Researcher: Which surface of the target, an EthD domain-containing protein from Actinomycetes, does this antibody Fv cover?

Target: MPKGVLLVESRPSSPDRLDEFNKWYEEVHIPEVLALEGFVSARRLRPLDGDGPIVTIYDVDGEDLGAVASGLSSAARNGAFTWSDSMQMDPPPAMRFLEETPER

Starting Fv: VH: EVQLVQSGAEVKKPGESLKISCKGSGYTFTHYALGWVRQMPGKGLEWMGDILPGLSIAYYSEKFKVQVTISADKSISTAYLQWSSLKASDTAMYYCARPGRKKGKEEMYWGQGTLVTVSS VL: DIVMTQTPLSLSVTPGQPASISCRSSQSVLAANGRNLLHWYLQKPGQSPQLLIYEGSNRAEGVPDRFSGSGSGTDFTLKISRVEAEDVGVYYCMQTYSETFTFGQGTKVEIK

Modeller: A helix bearing Arg77 and the following loop, through Trp83 and Met89. Target residues go unprefixed; H: and L: mark the antibody's heavy and light chains, each numbered sequentially. All structures and binding effects here, however plausible, are computed rather than measured.

Researcher: L:Glu99 hydrogen-bonds to Ser70 and, through its backbone, to Arg77. Is predicted binding better after L:Glu99→Gln?

Modeller: No, far worse. No reliable binding pose emerges. Glutamine is similar in size, so the lost negative charge near Arg77 probably matters.

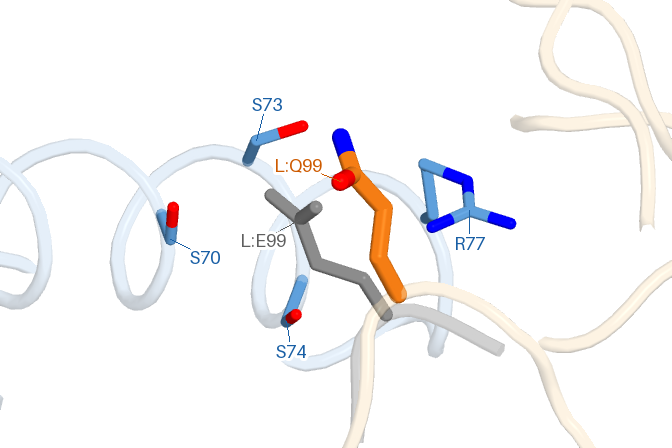
L:Glu99→Gln near Ser70 and Arg77, with the old side chain gray, the new orange and target residues blue. The close-ups each come from a single predicted structure, whose polar contacts are dashed; the text goes by what most predictions agree on, which may be fewer bonds.

Researcher: L:Tyr97 only grazes Ser74. Is the L:Tyr97→Arg variant a weaker or stronger partner?

Modeller: Neither, by prediction. Arginine also just brushes Ser74, suggesting a peripheral position.

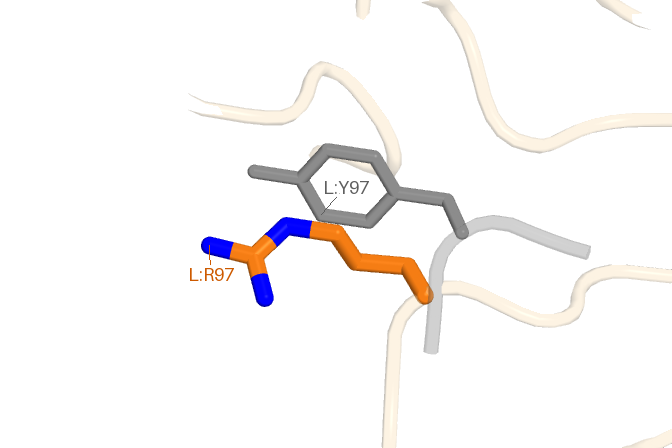
Close-up of L:Tyr97→Arg.

Researcher: H:His31 contacts Trp83, Ser84 and Asp85, hydrogen-bonding to the first two. Does H:His31→Met raise, lower or preserve modelled binding?

Modeller: Preserves it. Methionine keeps the backbone bond to Trp83 and reaches Met89, perhaps offsetting the lost Ser84 bond and Asp85 contact.

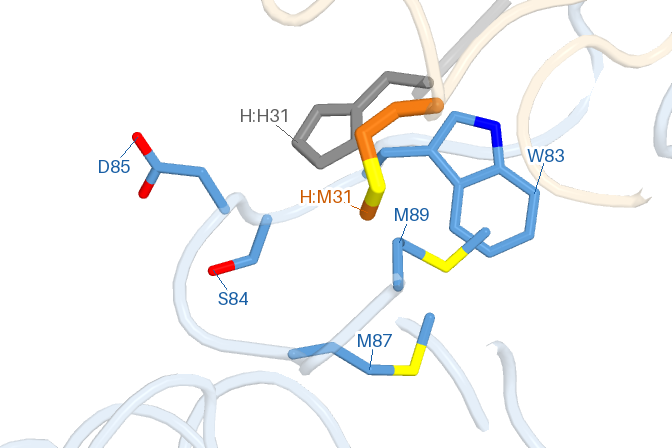
H:His31→Met beside Trp83, Ser84, Asp85 and Met89.

Researcher: H:Asp50 forms a salt bridge with Arg77. What is expected of H:Asp50→Pro?

Modeller: Decline, and a steep one. The model finds no convincing pose. Proline cannot pair with the arginine's charge and may distort the backbone.

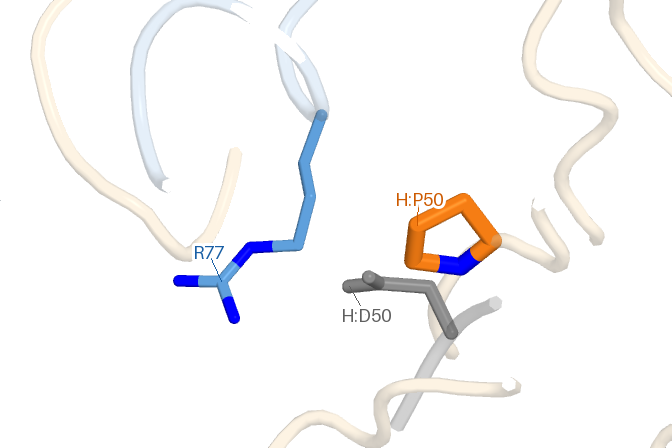
H:Asp50→Pro beside Arg77.

Researcher: Back to L:Glu99, the partner of Ser70 and Arg77. Is computed binding better after L:Glu99→Leu?

Modeller: No, much worse, with no dependable pose. Polar and nonpolar replacements both fail, again pointing to the carboxylate.

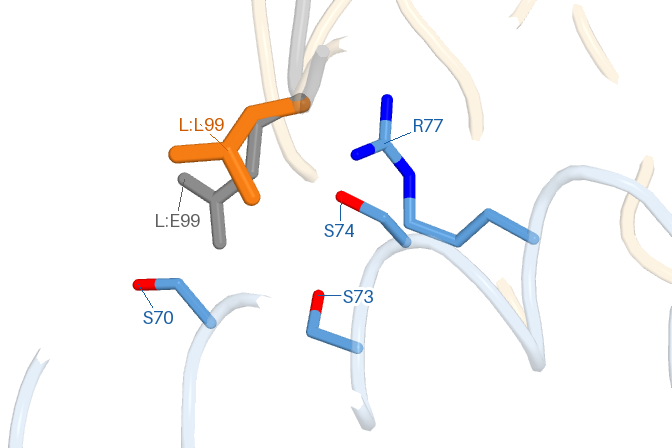
L:Glu99→Leu, laid onto the earlier design's pose, near Ser70 and Arg77.

Researcher: H:Leu55, in CDR-H2, scarcely reaches Pro92, Pro93 and Met95. Does H:Leu55→Tyr make a weaker or stronger partner?

Modeller: Far stronger, the prediction says, so this variant replaces the start as the incumbent, the design that later mutations build on. Tyrosine rests against Pro92 and Met95 and hydrogen-bonds to the Pro93 backbone. Its longer, hydroxyl-tipped side chain probably spans a gap that leucine leaves. Elsewhere, L:Glu99 gains a salt bridge with Arg77.

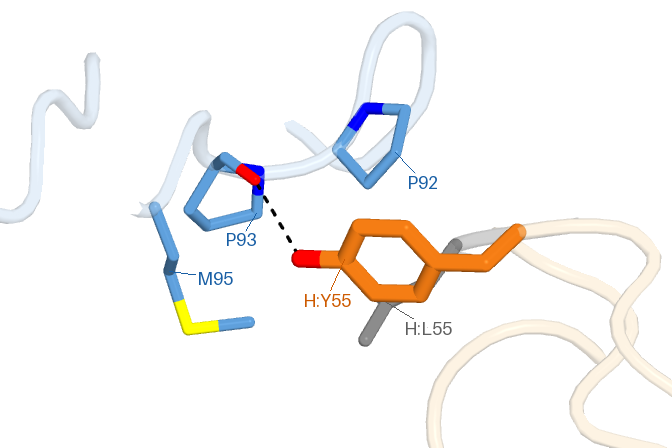
H:Leu55→Tyr beside Pro92, Pro93 and Met95.

Researcher: H:Tyr32 leans on Trp83. Does H:Tyr32→Phe raise, lower or preserve predicted binding?

Modeller: Preserves it. Phenylalanine makes no lasting contact and H:Tyr55 loses its hydrogen bond, so the contacts don't explain the tolerance.

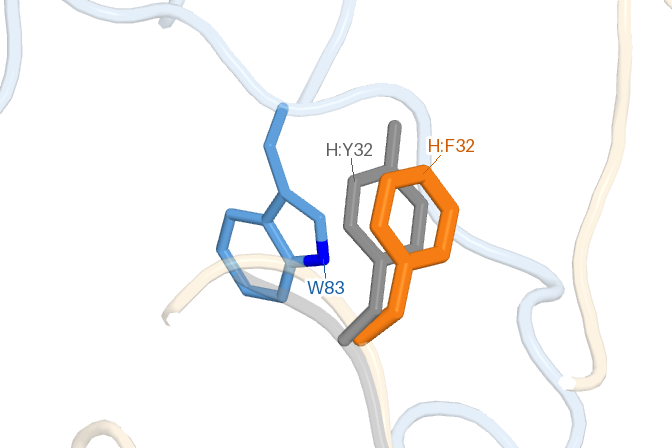
H:Tyr32→Phe near Trp83.

Researcher: H:Arg101 lies against Gly79 and Ala80, and L:Phe101 against Asn78. Sum up the prediction for H:Arg101→Val with L:Phe101→Ser.

Modeller: A sharp decline. No trustworthy pose remains. Shortening both side chains may leave this loop unsupported, but neither mutation can be singled out.

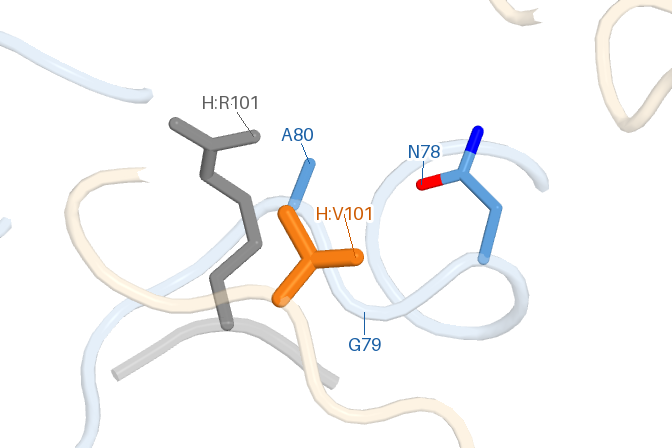
H:Arg101→Val, laid onto the earlier design's pose, near Asn78, Gly79 and Ala80.

Researcher: H:Tyr32 contacts Trp83, while H:Gly100 skims Asn78 and Gly79. Is modelled binding better after H:Tyr32→Phe plus H:Gly100→Leu?

Modeller: No, far worse. Neither new residue holds a contact, and L:Glu99 loses its salt bridge. Phenylalanine alone is tolerated, which implicates leucine; CDR-H3 may need glycine's smallness or flexibility.

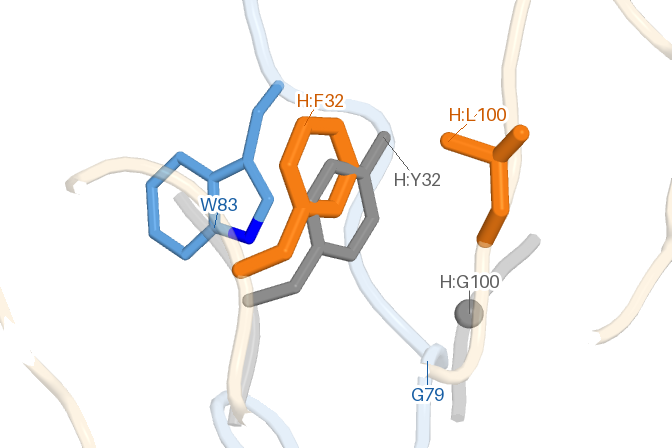
H:Gly100→Leu and H:Tyr32→Phe near Gly79 and Trp83.

Researcher: H:His31 now touches Trp83, Ser84 and Met89. Is the H:His31→Leu variant weaker or stronger?

Modeller: Stronger, as computed, and it becomes the incumbent. Leucine keeps the backbone bond to Trp83 and nestles among Trp83, Asp85 and Met89, while H:Arg101 gains bonds to the Gly79 and Ala80 backbones. Since methionine brings no gain in the starting design, branched shape may count for more than hydrophobicity alone.

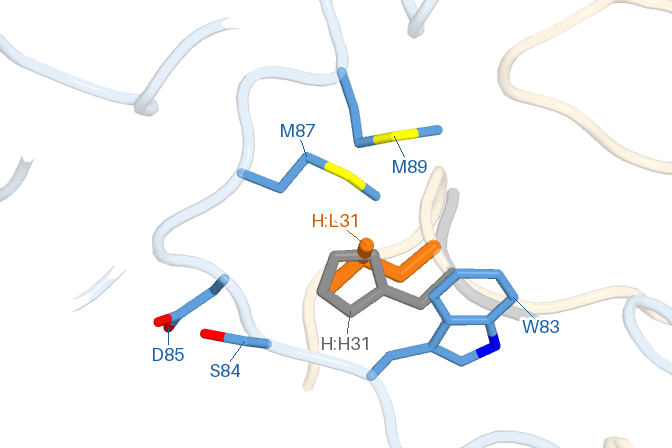
H:His31→Leu beside Trp83, Asp85 and Met89.

Researcher: H:Glu106 hardly meets Asn78, to which the L:Thr96 backbone hydrogen-bonds. Does H:Glu106→Leu with L:Thr96→Met raise, lower or preserve expected binding?

Modeller: Raises it, and both join the incumbent. Leucine settles against Gly79; methionine keeps the backbone bond and adds packing against Asn78. Nonpolar side chains plausibly cover this turn more snugly, though their separate shares are unknown.

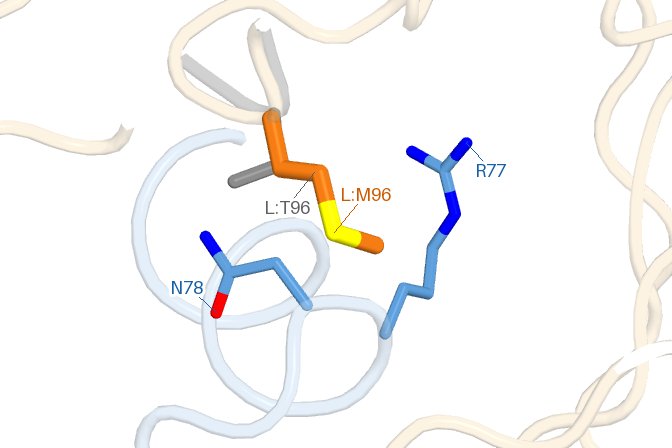
L:Thr96→Met beside Arg77 and Asn78.

Researcher: H:Ala33 sits against Arg77. What is the predicted effect of H:Ala33→Ser?

Modeller: None. Serine adds a hydrogen bond to the Arg77 backbone, which may only repay the cost of stripping water from its hydroxyl.

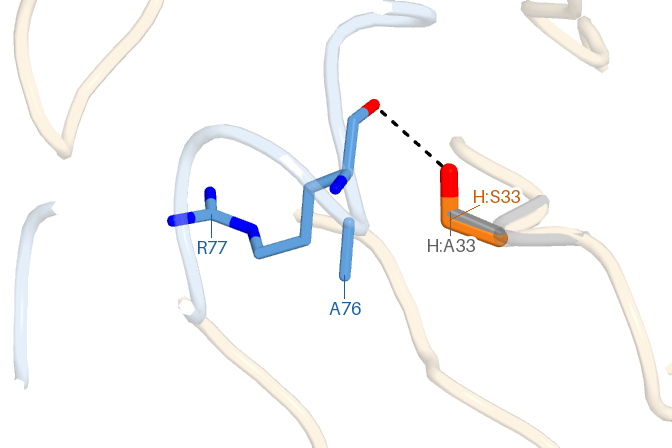
H:Ala33→Ser beside Ala76 and Arg77.

Researcher: H:Leu31 contacts Trp83, Asp85 and Met89; L:Ser98 grazes Ser74. Is computed binding better after H:Leu31→Tyr with L:Ser98→Leu?

Modeller: No, it's worse. Tyrosine adds bonds to the Ser84 and Met87 backbones, and L:Leu98 still just skims Ser74. The contacts don't explain the decline, and either mutation could be responsible.

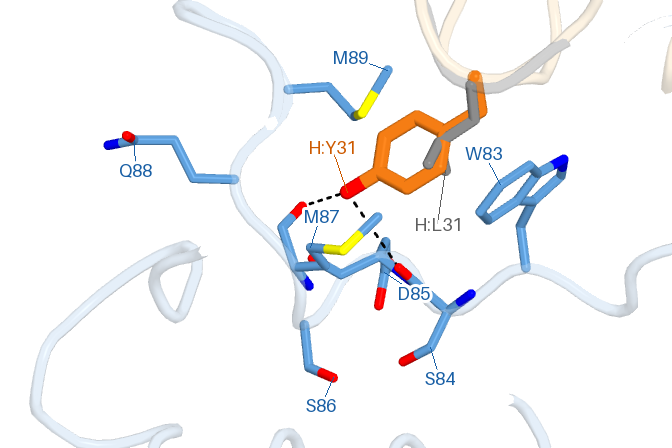
H:Leu31→Tyr beside Trp83, Ser84, Met87 and Met89.

Researcher: H:Thr30 touches Met89, and L:Ser98 brushes Ser74. Does H:Thr30→Ala with L:Ser98→Met make a weaker or stronger partner?

Modeller: Apparently neither, in the model. Both contacts persist, so threonine's hydroxyl seems dispensable.

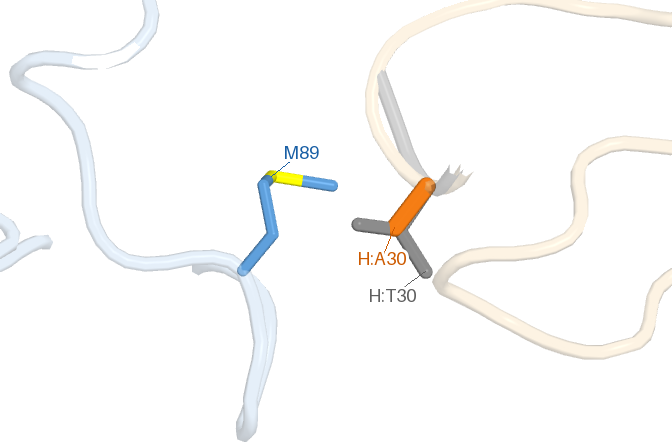
H:Thr30→Ala beside Met89.

Researcher: H:Arg101 hydrogen-bonds to the Gly79 backbone. Does H:Arg101→Lys raise, lower or preserve predicted binding?

Modeller: Preserves it. Lysine instead forms a salt bridge with Glu32, bonds to the Ala80 backbone and touches Phe81, seemingly an even trade between long, positive side chains.

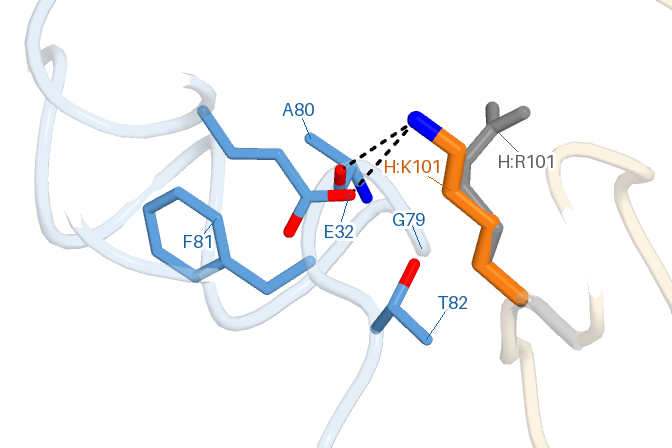
H:Arg101→Lys near Glu32, Gly79, Ala80 and Phe81.

Researcher: H:Ala33 contacts Arg77, and H:Tyr59 lies across Ser73 and Arg77. Briefly, what is expected of H:Ala33→Ser with H:Tyr59→Glu?

Modeller: A large decline. Both still touch Arg77 and glutamate bonds to Ser70, but the pose shifts and H:Leu31 loses its bond to Trp83. Serine alone is neutral, so glutamate is the likely cause, perhaps through loss of the ring against the helix.

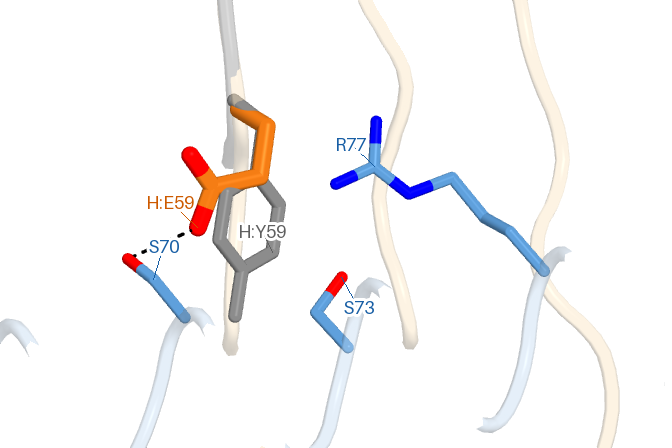
H:Tyr59→Glu near Ser70, Ser73 and Arg77, with the old binder laid onto the new pose.

Researcher: L:Ala31 has no persistent target contact. Is modelled binding better after L:Ala31→Gly?

Modeller: Not better; essentially unchanged. Glycine has none either, so the methyl group probably contributes little.

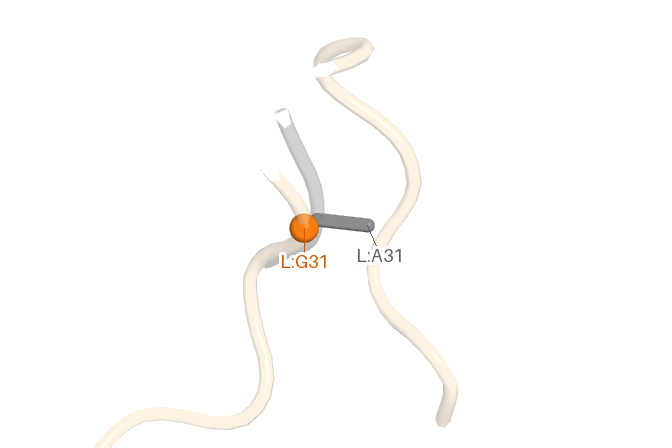
Close-up of L:Ala31→Gly.

Researcher: H:Gly54 just reaches Met89 and Pro92, while H:Tyr59 covers Ser73 and Arg77. Is the variant with H:Gly54→Phe and H:Tyr59→Gln weaker or stronger?

Modeller: Weaker, by prediction. Phenylalanine packs against Met89 and Pro92, but neighbouring H:Tyr55 loses its packing with Pro93, and glutamine retains only Arg77. Crowding in CDR-H2, the missing tyrosine ring or both could be responsible.

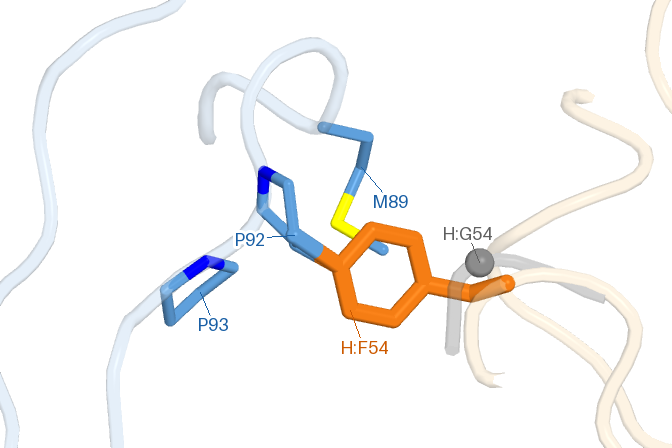
H:Gly54→Phe near Met89, Pro92 and Pro93.

Researcher: Which design ranks highest overall?

Modeller: The incumbent carrying H:Leu55→Tyr, H:His31→Leu, H:Glu106→Leu and L:Thr96→Met, which is predicted to bind far better than the start.

Final Fv: VH: EVQLVQSGAEVKKPGESLKISCKGSGYTFTLYALGWVRQMPGKGLEWMGDILPGYSIAYYSEKFKVQVTISADKSISTAYLQWSSLKASDTAMYYCARPGRKKGKLEMYWGQGTLVTVSS VL: DIVMTQTPLSLSVTPGQPASISCRSSQSVLAANGRNLLHWYLQKPGQSPQLLIYEGSNRAEGVPDRFSGSGSGTDFTLKISRVEAEDVGVYYCMQMYSETFTFGQGTKVEIK

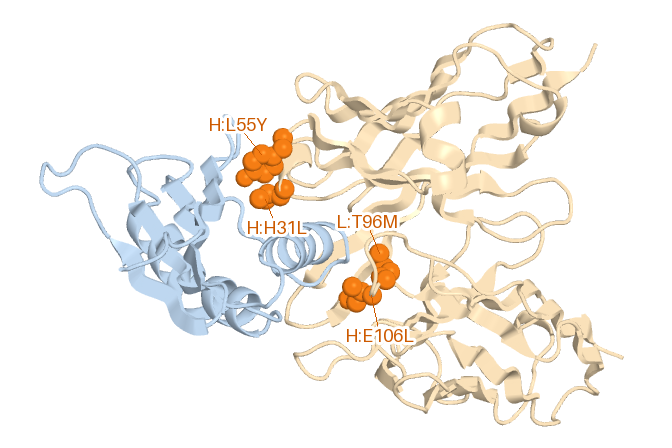
The whole final complex, with the target pale blue, the binder pale orange and side chains that differ from the start as orange spheres.

Researcher: So what does this target want from a binder?

Modeller: The predictions favor acids near Arg77, at H:Asp50 and L:Glu99, with the rings of H:Tyr59 and L:Phe101 alongside. Along the loop they favor close packing: H:Tyr55 reaching Pro92, Pro93 and Met95, branched H:Leu31 against Trp83 and Met89, and the nonpolar pair H:Leu106 and L:Met96 over Gly79 and Asn78. Arginine and lysine serve about equally at H:101.

They argue against removing either acid and, less directly because the mutations come in pairs, against enlarging H:Gly100, replacing H:Tyr59 with glutamate or glutamine, or shrinking H:Arg101 and L:Phe101 together. Extra hydrogen bonds alone do not reliably improve predicted binding; matching charge and shape seems to matter more.